Scientist: The target is the S1 motif domain of exoribonuclease 2 from Actinobacillus succinogenes: KPEFQAEVQDCMRGGLRVQLLENGASVFVPASTIHPNKEEIQVNSDELAFYINGERRYKIGDIVNIQLTEVKEETRSLIGNLV

The starting minibinder is: MNFEKLVSTEDIIKMLEELLKEAKEEGDKDLVEIAEMHLEHYRSKLKRGIKKITVQELLTMSPPPEVYVPLGYSKEAAEKFWKAIMKFVEEVQQ

Predicted starting complex, target first:
């Protein structure tokens, strides 16, 4: 399966928005694919960072690798997971 | 649809505040949580001076209902949220 490099552009408790480096495509990464317990997830709006159990795991500007899992044609929404 | 069209962060917040009010009146705890999660996000953007975002960004950050169900939210609440987003997008496209 192909992997893509992406930059984290947004964080919220529901997941991350990332942008593929190669073509600029916007991809949502659901929090459920990052961590199974939503009660253990926090987002710091001042630092623009995603935390799991008090540990900062991702922040705006981080480079991550993802695989695409779904394309929603009607909204041009891409969904992926971190690898 | 014009994915590059800019929409007001304040207008997104107002739409979400109306949805939150409706959810509270109906006792839909899951929809309350979904709406509050997104309100927190967009209020932070506004505080940081981000007054407009593209329709594409809004849609990317508003994933389809099957994203929320694995997080433990009811399908019905996630569908109501999705319908509210799509209605807003349709209105701004006109």
């Amino acid at each position: 399966k192909p992997e893509f490099q992406a930059e984290v552009q947004d964080c919220m408790r529901g997941g991350l928005r990332v942008q593929l480096l190669e073509n600029g495509a916007s991809v949502f990464v659901p929090a459920s694919t990052i961590h199974p317990n939503k009660e253990e997830i926090q987002v710091n709006s001042d630092e623009l960072a995603f935390y799991i159990n008090g540990e900062r795991r991702y922040k705006i500007g981080d480079i991550v690798n993802i695989q695409l899992t779904e394309v929603k044609e009607e909204t041009r929404s891409l969904i992926g997971n971190l690898v | 649809m014009n994915f590059e069209k800019l929409v007001s962060t304040e207008d997104i917040i107002k739409m979400l505040e109306e949805l939150l009010k409706e959810a509270k009146e109906e006792g839909d705890k899951d929809l309350v949580e979904i709406a509050e999660m997104h309100l927190e996000h967009y209020r932070s953007k506004l505080k940081r001076g981000i007054k407009k975002i593209t329709v594409q960004e809004l849609l990317t950050m508003s994933p389809p209902p099957e994203v929320y169900v694995p997080l433990g939210y009811s399908k019905e609440a996630a569908e109501k949220f999705w319908k509210a987003i799509m209605k807003f997008v349709e209105e701004v496209q006109q």

Every structure and change in binding discussed here is computed, not measured.

How is the T60I variant predicted to compare with the start: better, worse or tied?

Colleague: Slightly better, so it becomes the incumbent, the design that further edits build on. In binder helix 3, Thr60 lies against target Arg17, Ser26 and Phe28, whereas isoleucine meets Arg17 and Ser77. A branched hydrocarbon may better suit the arginine's nonpolar stem.

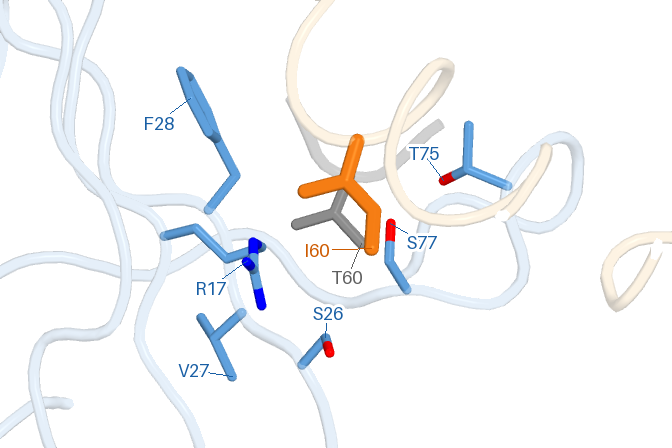
T60I near target Arg17, Phe28 and Ser77, with the old side chain gray, the new one orange and target residues blue. The close-ups each come from a single predicted structure, whose polar contacts are dashed; the description keeps to bonds found in a majority of the models.

Scientist: Do F3Y, E57Y and M61W make it a weaker binder?

Colleague: Yes, far weaker in the prediction, with no reliable placement on the target. In the incumbent, Phe3 touches target residues 74 to 76, Glu57 pairs with target Arg17, and Met61 sits among target Asp10, Met12, Arg17 and Phe28. Bulky rings may crowd that last patch, but no single edit can be blamed.

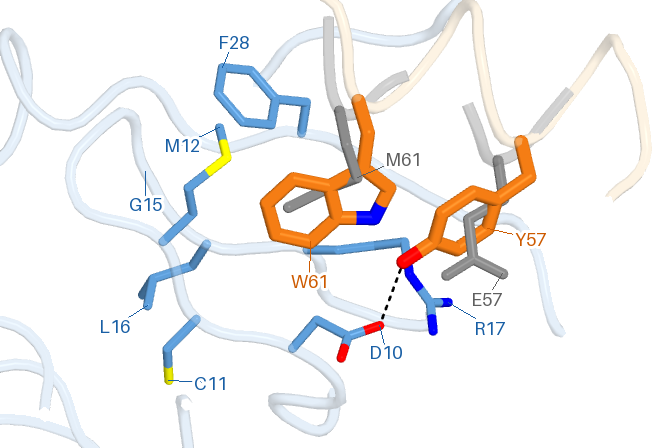
M61W and E57Y near target Asp10, Met12, Arg17 and Phe28.

Scientist: Consider E57I alone. Does it raise, lower or preserve predicted binding?

Colleague: Lowers it. Isoleucine still touches target Arg17 but cannot form glutamate's salt bridge. Here that attraction seems to outweigh any repulsion between the glutamate and nearby target Asp10.

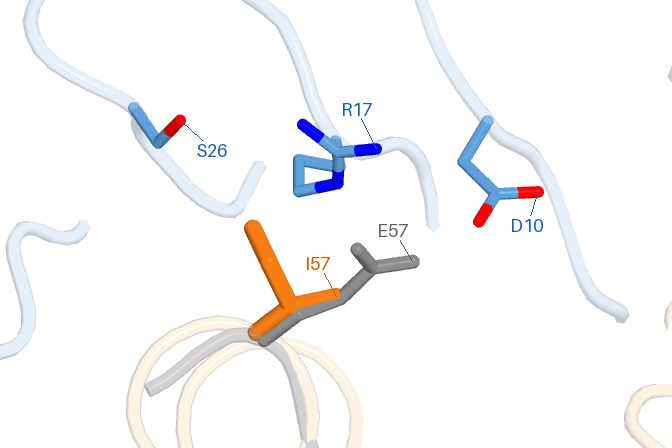
E57I near target Asp10, Arg17 and Ser26.

Scientist: Is the interaction likely to be reinforced by V7I, K29E, V67F and M86K?

Colleague: Yes, it is predicted to be, and all four carry forward. In binder helix 4, Val67 reaches only target Pro30, while phenylalanine also covers Lys72 and Ile79. That broader packing is a plausible cause, since the other edited positions make no lasting contact, though binder Glu4 also gains a salt bridge to target Arg76.

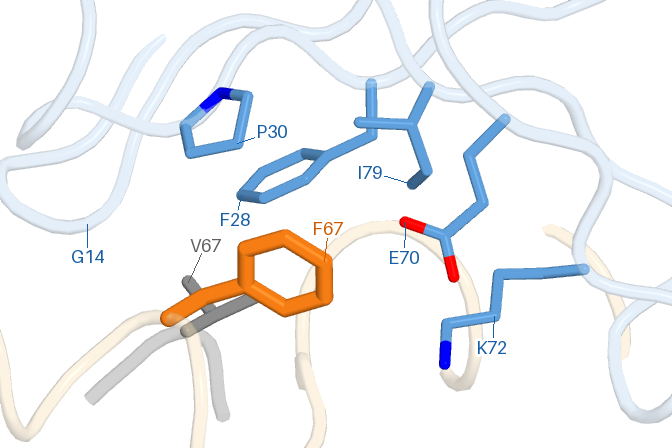
V67F near target Pro30, Lys72 and Ile79.

Scientist: Can a variant with K45R, L59H and P64W out-bind the incumbent?

Colleague: No, it is predicted to fall short. Binder Arg45 keeps the bridge to target Asp10, His59 stays against target Thr75, and Trp64 meets target Lys72 and Glu74, where proline hardly reached. Losses elsewhere may matter, including binder His41's hydrogen bond to the backbone of target Cys11.

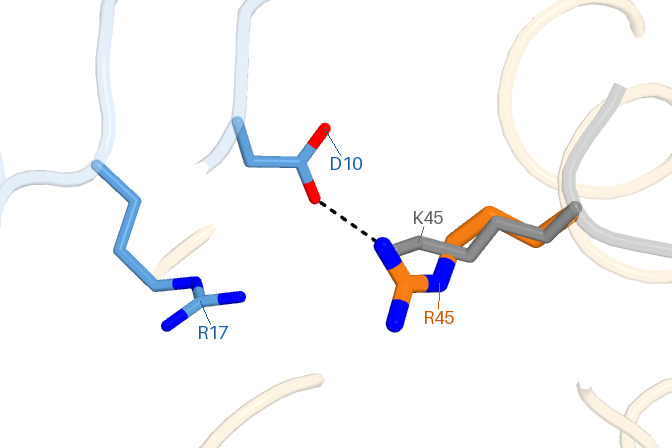
K45R near target Asp10 and Arg17.

Scientist: Better, worse or tied for T9V, E29K, E57I and P70A?

Colleague: A predicted tie, so the incumbent stays. Binder positions 9 and 29 are off the interface, and Ala70 only brushes target Ser32, where proline rested. Binder Ile57 again gives up the bridge to target Arg17. The contacts don't explain why E57I is tolerated in this company.

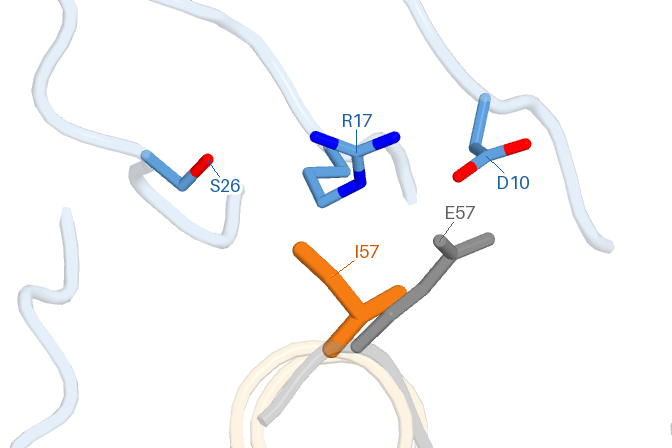
E57I near target Asp10, Arg17 and Ser26.

Scientist: Do F3Y, E40Q, R48Y and Y68L weaken binding?

Colleague: Yes, the modelled binding is weaker. Binder Tyr3 gains a hydrogen bond to target Glu74's backbone, and Gln40 keeps one to target Ser45. But binder Tyr48 trades packing against target Leu48 for a hydrogen bond to Asp46, and binder Leu68 loses a faint touch on target Met12 and Gly14. New hydrogen bonds need not pay, since they compete with water.

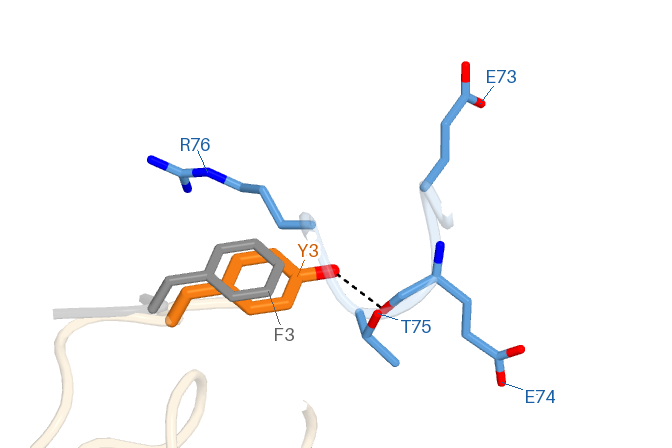
F3Y near target Glu74, Thr75 and Arg76.

Scientist: Take F3L, M61N and P70S. Do they raise, lower or preserve predicted binding?

Colleague: They lower it. Binder Leu3 keeps phenylalanine's contacts, and Ser70 loosens from target Ser32. Binder Met61 spans target Asp10, Cys11, Met12, Arg17 and Phe28, whereas short, polar asparagine reaches only Met12, making it the likeliest culprit.

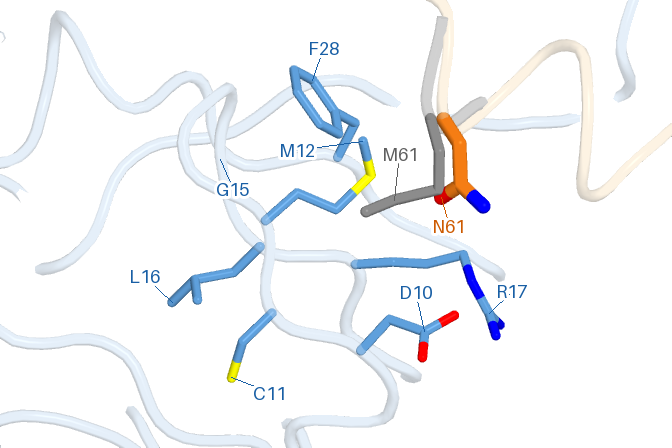
M61N near target Asp10, Met12, Arg17 and Phe28.

Scientist: Is T9V alone likely to reinforce the interaction?

Colleague: No, it is expected to stay about as it is, and the edit is dropped. Neither threonine nor valine at this spot in binder helix 1 holds on to the target.

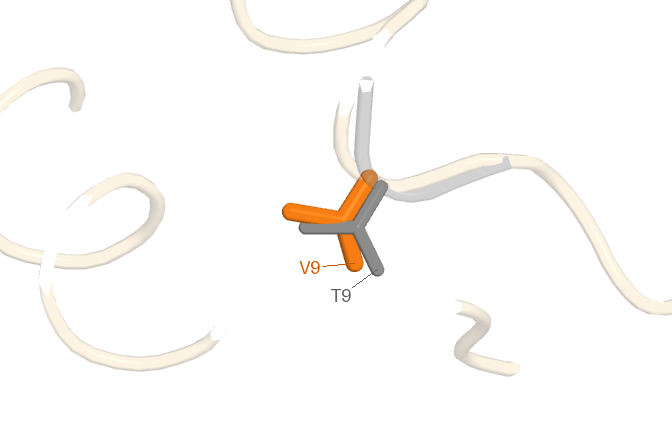
T9V, with no target residue close enough to draw.

Scientist: Can the H41Y, P64G, E66Y and F67G variant out-bind the incumbent?

Colleague: No, it ties in the prediction and isn't kept. The glycines give up contact with target Pro30, Lys72 and Ile79, but binder Tyr66 swaps a salt bridge to Lys72 for packing on target Phe28, Lys72 and Ile79. One ring may stand in for another. Binder Tyr41 hydrogen-bonds to target Asp10 instead of Cys11, and binder Glu57 loses its bridge.

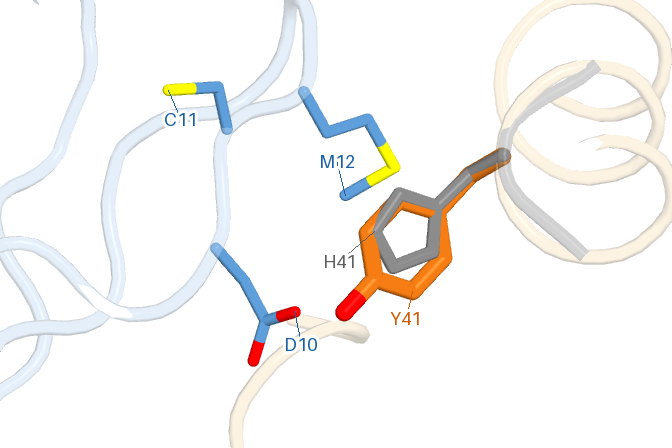
H41Y near target Asp10, Cys11 and Met12.

Scientist: How would you tag R48I, E57Q, I60G and P64E: better, worse or tied?

Colleague: Far worse, as computed. Binder positions 48 and 57 let go of target Leu48 and Arg17, and Gly60 has no side chain to lay against target Arg17 and Phe28. A new salt bridge from binder Glu64 to target Lys72 apparently cannot compensate.

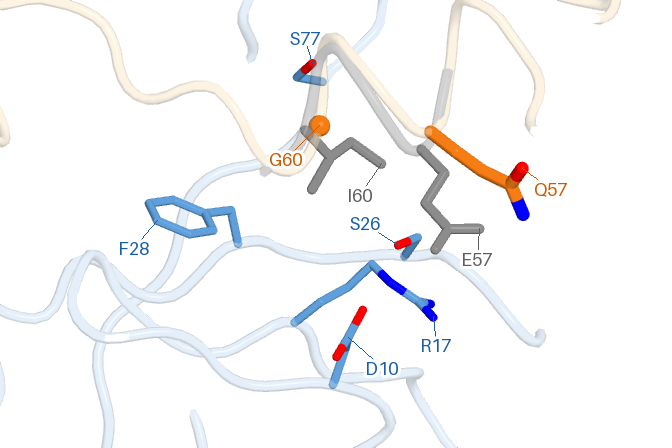
I60G and E57Q near target Asp10, Arg17 and Phe28.

Scientist: Does E4D make a weaker binder?

Colleague: No, predicted binding is about unchanged, and the incumbent stays. The shorter aspartate still pairs with target Arg76, so this binder loop seems to accept either acid.

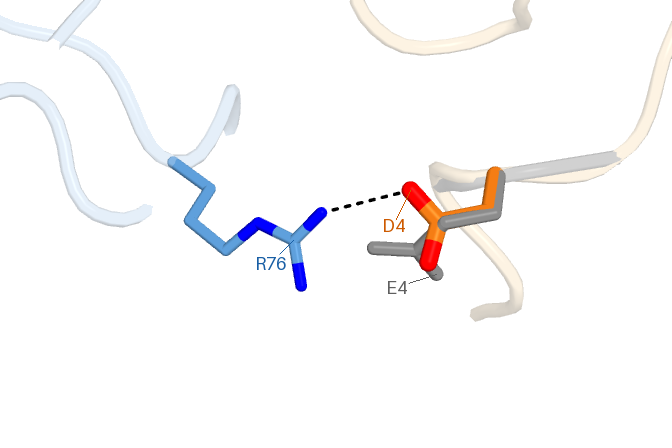
E4D near target Arg76.

Scientist: Consider F3L, H41N, S44R and M61F. What happens to predicted binding?

Colleague: It drops sharply. Binder Leu3 keeps its contacts, Arg44 pairs with target Asp10, and Phe61 occupies roughly methionine's site. However, binder Asn41 loses target Cys11 and Met12, while binder Glu57 and Ile60 both lose target Arg17. The larger side chains may disturb their neighbors, though no edit is isolated.

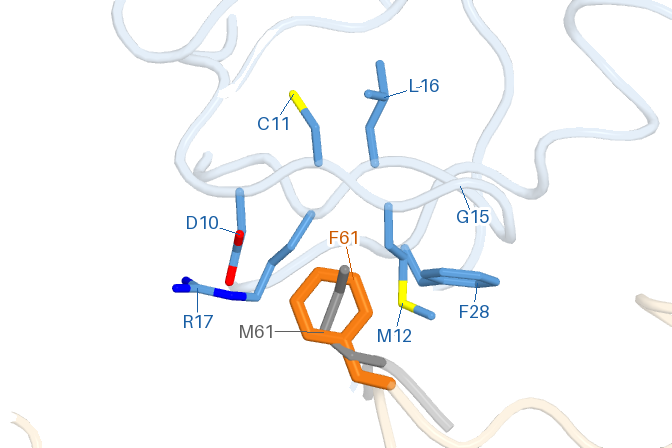
M61F near target Met12, Leu16, Arg17 and Phe28.

Scientist: Are V32I, S44A and P70A likely to reinforce the interaction?

Colleague: Yes, that is the prediction, and this becomes the incumbent. Binder Ala44 rests against target Ser45 instead of hydrogen-bonding to its backbone, Ala70 only grazes target Ser32, and binder Ile32 is off the interface. The contacts explain little. Alanine might stabilize the binder's helices, but the credit belongs to the group.

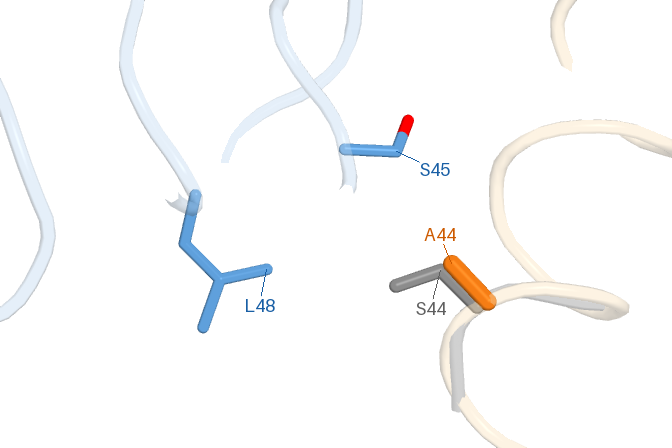
S44A near target Ser45 and Leu48.

Scientist: Can F3S, H38R, R48Q and A70L together beat that incumbent?

Colleague: No, the variant is predicted to fall far short, with no trustworthy bound arrangement. The incumbent sets Phe3 against target Thr75 and Arg76, His38 against target Met12, and Arg48 against target Leu48, with Ala70 at the fringe. Changing several footholds at once may be too much.

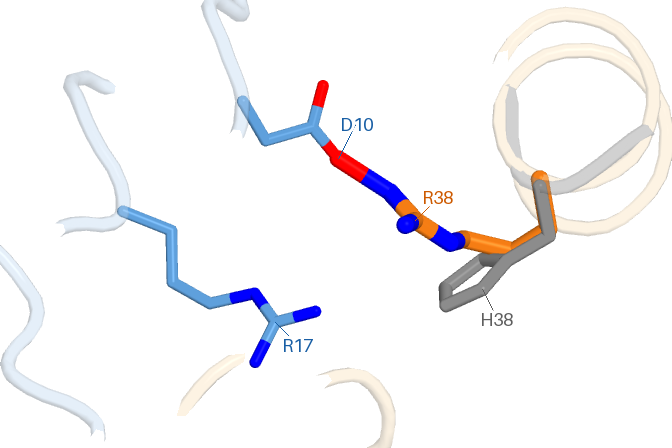
H38R near target Asp10 and Arg17, with the old binder laid onto the new pose.

Scientist: Better, worse or tied for E29K, F67V, A70G and Q93L?

Colleague: Predicted worse. Binder Val67 keeps target Pro30 but loses Lys72 and Ile79, again suggesting that a ring helps here. Binder Gly70 still skims target Ser32 and may loosen its own helix. The other edited positions have no lasting target contact.

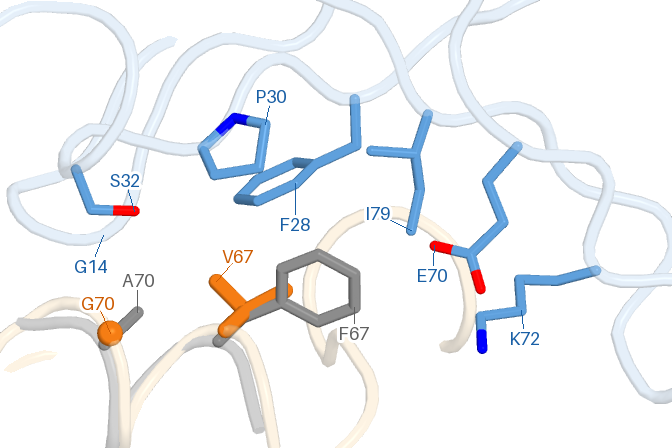
F67V and A70G near target Pro30, Ser32, Lys72 and Ile79.

Scientist: Does I60K weaken binding?

Colleague: Yes, it is predicted to be far weaker. Lysine still touches target Arg17 but loses Phe28. The binder shifts, its Phe3 leaving target Thr75 and Arg76 and its Glu33 parting from target Lys38. A positive charge beside Arg17 is probably repelled where a hydrocarbon sits comfortably.

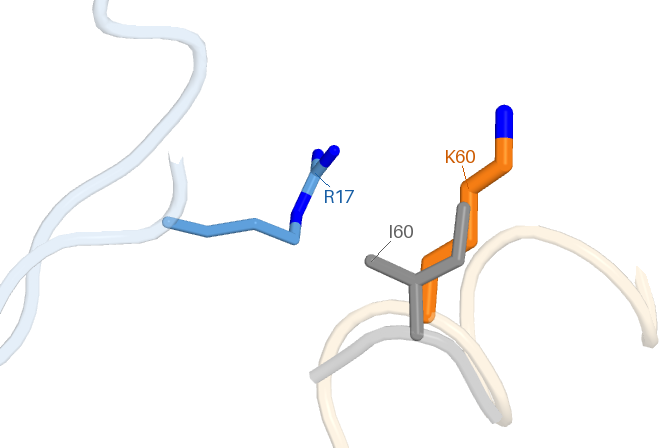
I60K near target Arg17, with the old binder laid onto the new pose.

Scientist: Which design comes out best overall?

Colleague: The one carrying V7I, K29E, V32I, S44A, T60I, V67F, P70A and M86K. Its interface is confidently modelled, and it is predicted to bind far better than the start: MNFEKLISTEDIIKMLEELLKEAKEEGDEDLIEIAEMHLEHYRAKLKRGIKKITVQELLIMSPPPEFYVALGYSKEAAEKFWKAIKKFVEEVQQ

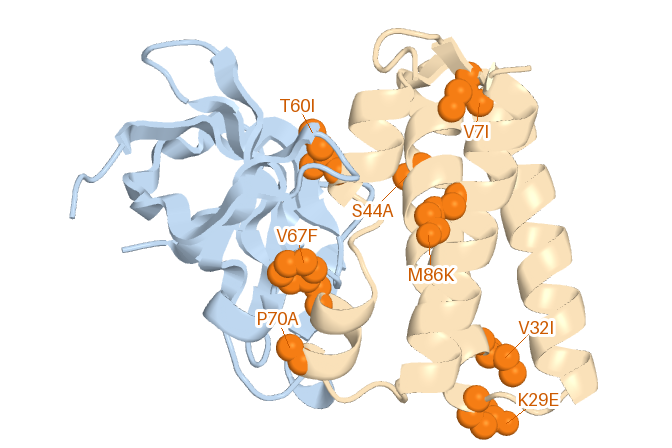
The final complex, with the target pale blue, the binder pale orange and side chains that differ from the start as orange spheres.

Scientist: So what does this target want from a binder?

Colleague: The predictions favor nonpolar packing on target Met12, Arg17 and Phe28, supplied by binder Ile60 and a flexible Met61. They also favor an aromatic ring over target Lys72 and Ile79, from binder position 67 or perhaps 66. Around these, the preferred design has Phe3 on target Thr75 and Arg76, His38 and His41 on target Met12, and Arg48 on target Leu48. Its Lys45 pairs with target Asp10 and its Glu57 with target Arg17, although some combinations tolerate losing the latter bridge. Alanine serves at binder positions 44 and 70.

The clearest thing to avoid is lysine at binder position 60. Variants with glycine there, or with asparagine or an aromatic ring at 61, are also disfavored, though that evidence comes only from combined edits.